Interviewer: The target is a polynucleotide kinase PNKP phosphatase domain-containing protein.

Target sequence: MLDVGHSEVRNVIFDLDGTLALCDHRRHHVEGDVKNWDAFFAECDRDTVNEPIARLFRFYRDSPLHRVWILSGRSGTEETHYKTVSWLVGNDLTPVSFGMRDIPVNEAAQRVSLRQYGDRRPDVEVKLEMIRQHGLTPENTEIVFDDRNCMVNAWRLWGFQCCQVAEGDF

Starting minibinder: SKEEIFDEVFSELEKYFEKYGLSEALEVAKSAKELGADNETEQFKLVFKSLMILHVDKKMSKEDAEELVKKINEKFAELD

In silico complex, binder last:
Amino acid sequence: MLDVGHSEVRNVIFDLDGTLALCDHRRHHVEGDVKNWDAFFAECDRDTVNEPIARLFRFYRDSPLHRVWILSGRSGTEETHYKTVSWLVGNDLTPVSFGMRDIPVNEAAQRVSLRQYGDRRPDVEVKLEMIRQHGLTPENTEIVFDDRNCMVNAWRLWGFQCCQVAEGDF
Amino acid sequence: SKEEIFDEVFSELEKYFEKYGLSEALEVAKSAKELGADNETEQFKLVFKSLMILHVDKKMSKEDAEELVKKINEKFAELD
Repeated sequence: MLDVGHSEVRNVIFDLDGTLALCDHRRHHVEGDVKNWDAFFAECDRDTVNEPIARLFRFYRDSPLHRVWILSGRSGTEETHYKTVSWLVGNDLTPVSFGMRDIPVNEAAQRVSLRQYGDRRPDVEVKLEMIRQHGLTPENTEIVFDDRNCMVNAWRLWGFQCCQVAEGDF
Repeated sequence: SKEEIFDEVFSELEKYFEKYGLSEALEVAKSAKELGADNETEQFKLVFKSLMILHVDKKMSKEDAEELVKKINEKFAELD
């Protein structure tokens, strides 16, 4: 029996902060009773790569059976967006490899979703909107990598297989 | 020449950076012209970065995105 879609590419979703990017150096801004999320996000260009998770990202990116996505709730400012994209490009963490000129460059841009300007909704609401916009479902997604307890709980409640990569109670 | 092709690609990107008000990205595109195209891989990295910024910051209209990609792909086909 033929499948009308012809493709059974499975999606793999990566969170950014605490998952692909190590943000320990900036956690102090949000660990206390008074949280400074603006400062937390403004320092994201100094993150180091979480290499074990980055290797998984690149493995799935280069797999013909998979498609990788980065969905992040980082603050919606021009500075944060620019810093985030620059960091991804500089560390070879784009959803499409640079080694092949024939790859549709527009598809890589579409697979990175960041919080829009002025959006202060909880991460759960932002990421729910993102997966709906991109048609990402538990049935077409192999696994999600995330670290925040509230997000991990939400992914699992929605039916996704979720791997919690590190403690993310902040 | 490769330099002319990348200059034209970055000139196209500049038009969209101006249209969508992306000031940091615009300055990067302008400086890429000044540095020249000594490394094809680095120039492709700058193109990827530019397209990602256009997507995540202002979300290009479908029509603009299709036209930009078409123009860029046509120019890169000349690199052979």

Designer: Every structure and effect on binding here is a computed estimate, not a measurement.

Interviewer: The first mutant combines I53V, H55S and N73Q. The binder's I53 rests against target Y82 and V85, H55 touches target Q110 and hydrogen-bonds to the V112 backbone, and N73 has no steady partner. Does the grip weaken or strengthen?

Designer: The predicted grip strengthens greatly, making this the template, the design that further swaps build on. The binder shifts: V53 keeps the same partners, S55 grazes target V105 and A109, and Q73 meets target I103 and hydrogen-bonds to the R101 backbone. That bond may help, but no swap can be credited alone.

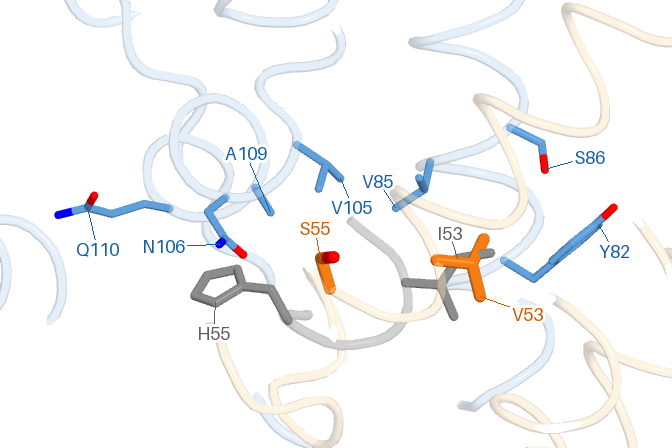
I53V and H55S near target Y82, V85, V105 and A109, with old side chains gray, new ones orange and target residues blue. Here and below, any dashes link polar atoms that lie close in one sampled model; some don't hold up in repeat predictions, and the text doesn't count them.

Interviewer: Binder E24 contacts target E78, M52 lies among target V85, V89, F98, V105, A108 and A109, and Q73 holds target R101 and I103. Would E24Q, M52L and Q73D together raise or lower binding?

Designer: Lower it sharply, by prediction, so the template stays. The binder cannot be placed reliably, leaving no contacts to show which swap is responsible.

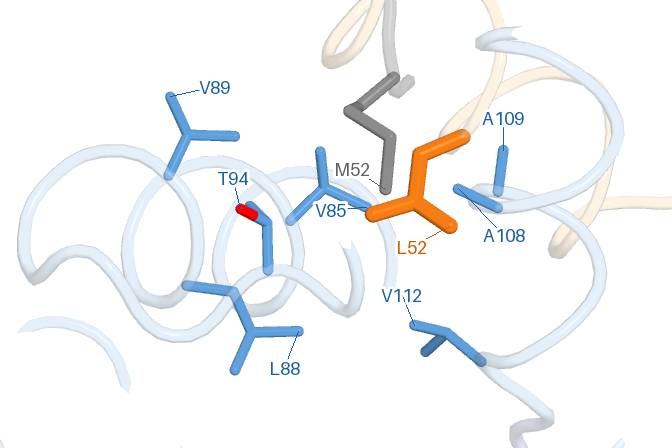
M52L among target V85, V89, A108 and A109.

Interviewer: Binder K62, in helix 4, touches target N106 and makes a backbone hydrogen bond to it. Is K62T predicted to bind more strongly?

Designer: Yes, it appears to, and it becomes the template. T62 keeps the same contacts, while binder D80 gains a salt bridge with target R101. The benefit may be indirect, since the local contacts don't explain it.

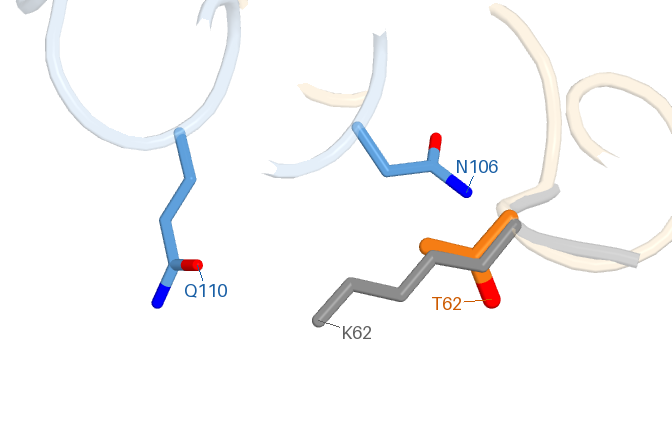
K62T beside target N106 and Q110.

Interviewer: Binder K49, in helix 3, leans on target S86 and V89. How does binding shift, if at all, with K49A?

Designer: Predicted binding shifts upward, and the swap is kept. A49 nestles against target Y82, V85 and S86, while binder E24 and A25 gain backbone hydrogen bonds to target E78. A small side chain probably lets the helices settle together.

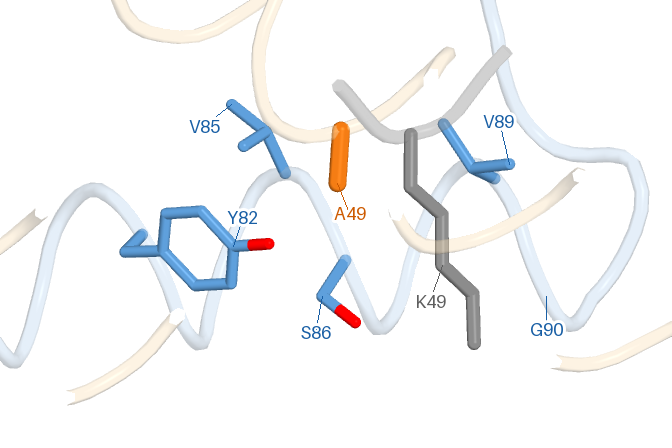
K49A facing target Y82, V85, S86 and V89.

Interviewer: Binder F48, next door, sits against target V89, F98 and I103. Does F48N weaken or strengthen the grip?

Designer: It weakens the modelled grip, so F48 stays. N48 still reaches target V89 and F98 and hydrogen-bonds to the M100 backbone, but loses I103, and binder F76 leaves target M100. A small polar amide seems a poor substitute for a ring in this greasy patch.

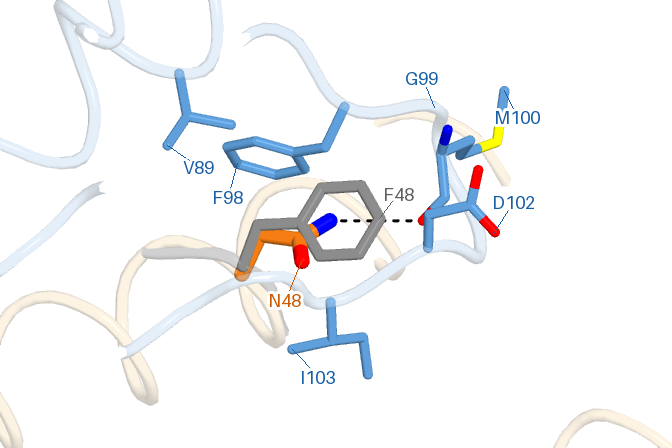
F48N near target V89, F98, M100 and I103.

Interviewer: Now F48N comes with A49R and M52L. The template's three residues cover the target from Y82 and V85 across to F98, I103 and A109. Would binding be expected to rise or fall?

Designer: Fall, most likely by a lot, and the mutant is dropped. No dependable bound arrangement emerges. Losing the ring, crowding position 49 and branching position 52 could each contribute. Both mutants carrying M52L fare badly, but neither isolates it.

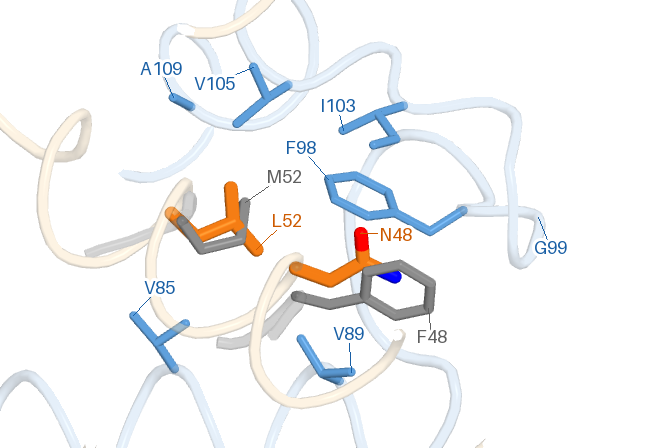
M52L and F48N near target V85, V89, F98 and V105.

Interviewer: Binder L46, in helix 3, only brushes target Y82. Is L46Y predicted to bind more strongly?

Designer: No, it appears comparable, and the template stands. Y46 also just skims that tyrosine, so the position seems too peripheral for a ring to add much.

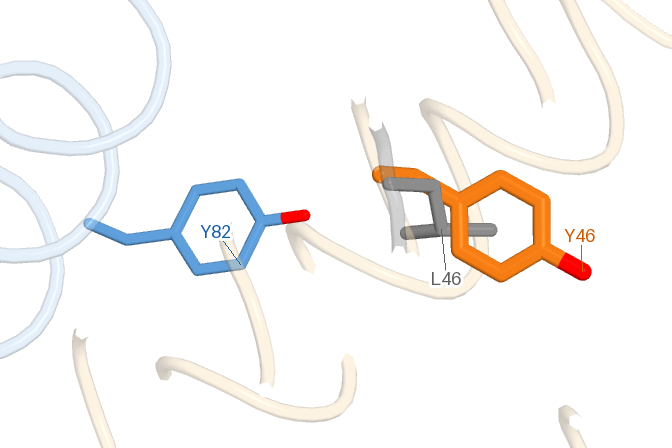
L46Y beside target Y82.

Interviewer: Binder D57, late in helix 3, touches and hydrogen-bonds to target H81 and Y117. How does binding shift with D57L?

Designer: Steeply downward in the prediction, so D57 remains. Leucine still touches target H81 but loses Y117 and the hydrogen bonds. Its size is similar, which suggests that the polar tip is what matters.

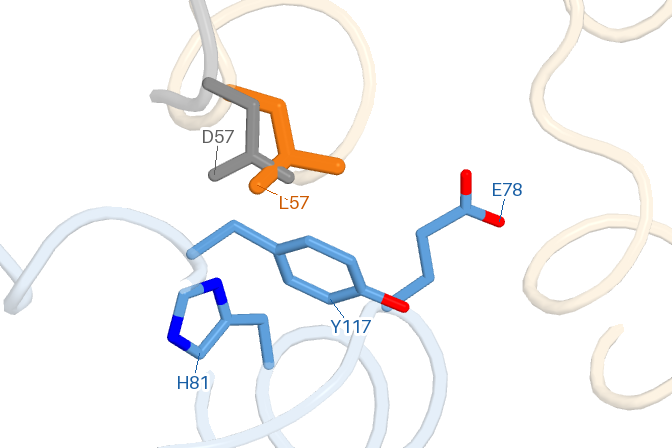
D57L near target E78, H81 and Y117.

Interviewer: Binder L22, in a loop, lies against target E78 and Y117. Does L22Y loosen or tighten the grip?

Designer: It is predicted to loosen it, and L22 stays. Y22 keeps target E78 but loses Y117, and binder M52 parts from target V105. The larger, stiffer ring probably fits this corner less well.

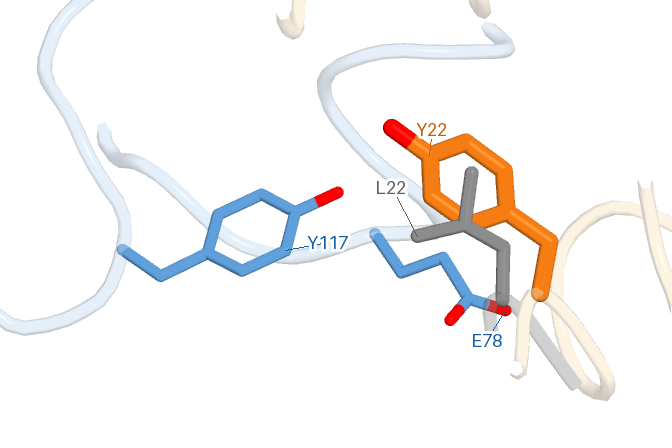
L22Y beside target E78 and Y117.

Interviewer: Back at binder D57, with its hydrogen bonds to target H81 and Y117, would D57K raise or lower binding?

Designer: The expectation is much lower binding, so the template holds. K57 merely rests on target H81. Like leucine, lysine has no side-chain hydrogen-bond acceptor, which may explain both results.

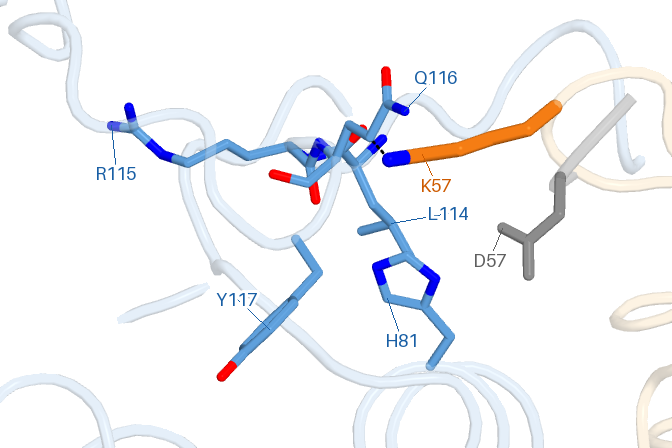
D57K near target H81, L114 and Y117.

Interviewer: Binder A25, early in helix 2, hydrogen-bonds through its backbone to target E78. Is A25K predicted to bind more strongly?

Designer: No, it appears far weaker and is not kept. K25 touches target E78 without that bond, and binder L22 and E24 lose their packing there, E24 its hydrogen bond too. Despite the attractive charge, lysine's bulk may dislodge the glutamate from the helix end.

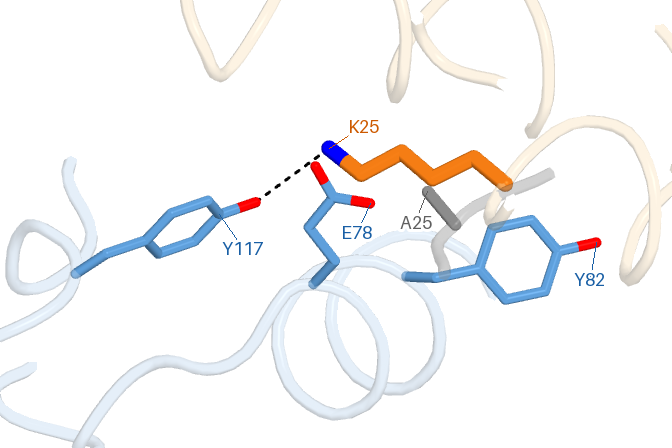
A25K near target E78, Y82 and Y117.

Interviewer: Binder F17, in helix 1, has only glancing contact with target Y82. Does binding shift with F17I?

Designer: Computed binding drops a long way, so F17 is retained. I17 has no steady target partner, and binder E24 loses its hold on target E78. The ring may brace the binder internally and position helix 2, though the contacts don't establish that.

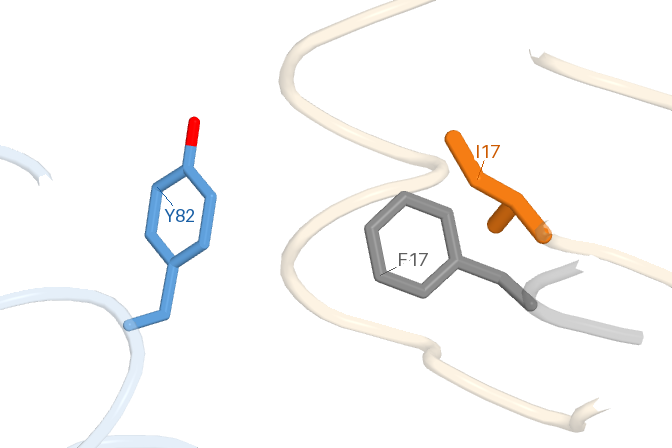
F17I near target Y82.

Interviewer: Binder S23 opens helix 2 with a backbone hydrogen bond to target E78. Does S23E weaken or strengthen the grip?

Designer: It weakens the predicted grip greatly, and S23 stays. The backbone bond survives, but binder V28, K45 and A49 lose target E79, S86 and Y82, respectively. Added negative charge is plausibly repelled by target E78 and E79.

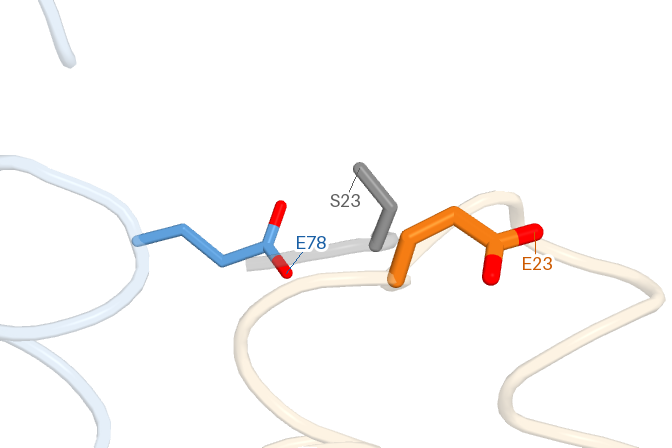
S23E beside target E78.

Interviewer: Binder S55, in helix 3, lightly touches target V105, N106 and A109. Would S55L be expected to raise or lower binding?

Designer: Lower it, most likely, so serine remains. L55 presses more fully on those residues, but binder A49 loses target Y82 and binder F76 loses target M100. Bulk here may prop the surfaces apart elsewhere.

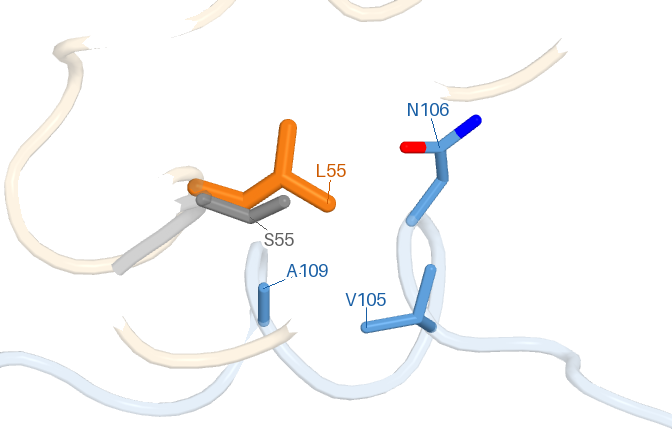
S55L facing target V105, N106 and A109.

Interviewer: Binder V69, in helix 4, sits on target I103 and V105. Is V69L predicted to bind more strongly?

Designer: No, it appears weaker and is set aside. L69 keeps those partners, while binder T62 loses target N106 and binder V53 loses target V85. Leucine's longer reach may nudge the helix outward.

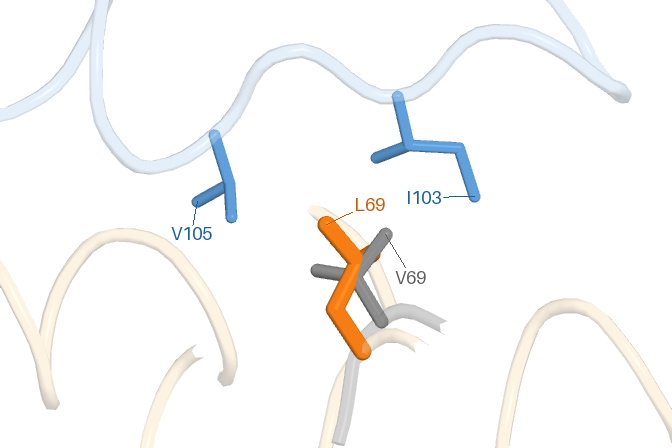
V69L beside target I103 and V105.

Interviewer: Binder S23 bonds to target E78, L46 skims target Y82, and V69 meets target I103 and V105. How does binding shift with S23N, L46M and V69I together?

Designer: Predicted binding hardly moves, and the template is unchanged. Neutral N23 keeps the backbone bond, M46 gains one to target Y82, and I69 only grazes its partners. Binder T62 and V53 lose the same contacts as with V69L, so either gains offset those losses or the losses alone don't explain that earlier drop.

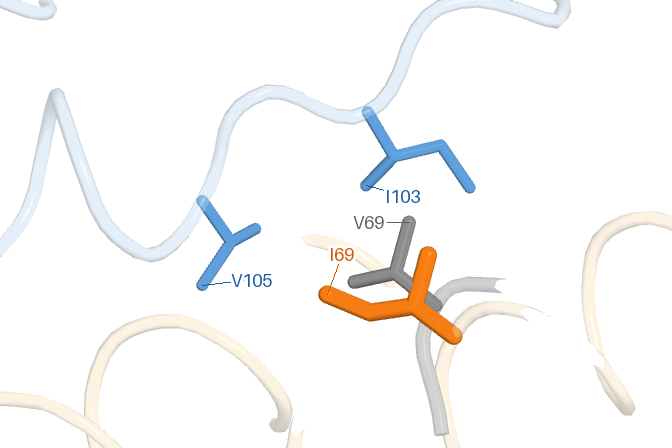
V69I beside target I103 and V105.

Interviewer: Which design comes out best overall?

Designer: The template carrying K49A, I53V, H55S, K62T and N73Q. It is predicted to bind far better than the start, with a confidently modelled interface.

Its sequence: SKEEIFDEVFSELEKYFEKYGLSEALEVAKSAKELGADNETEQFKLVFASLMVLSVDKKMSTEDAEELVKKIQEKFAELD

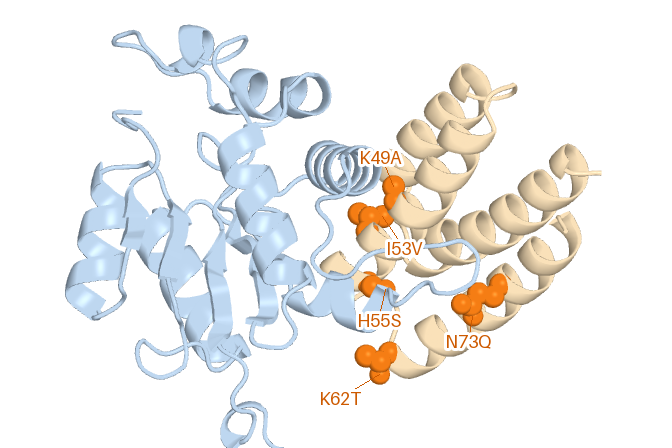
The whole final complex, target pale blue and binder pale orange, with side chains that differ from the start as orange spheres.

Interviewer: What does this target want from a binder?

Designer: The predictions favor a hydrophobic face on helix 3, with binder F48, M52, V53 and V56 covering the target around V85, F98, V105 and V112. Small side chains suit binder positions 49 and 55, and D57 supplies a hydrogen-bond acceptor for target H81 and Y117.

On one flank, they favor the backbone of binder residues 23 to 25 holding target E78, with leucine at 22, a neutral residue at 23, alanine at 25 and phenylalanine at 17. On the other, binder T62, V69, Q73, F76 and D80 follow the target from M100 to N106, mixing nonpolar packing with hydrogen bonds and a salt bridge.

They disfavor bulk at binder positions 22, 25, 49 and 55, leucine at 69, negative charge at 23, and giving up D57 or the rings at 17 and 48.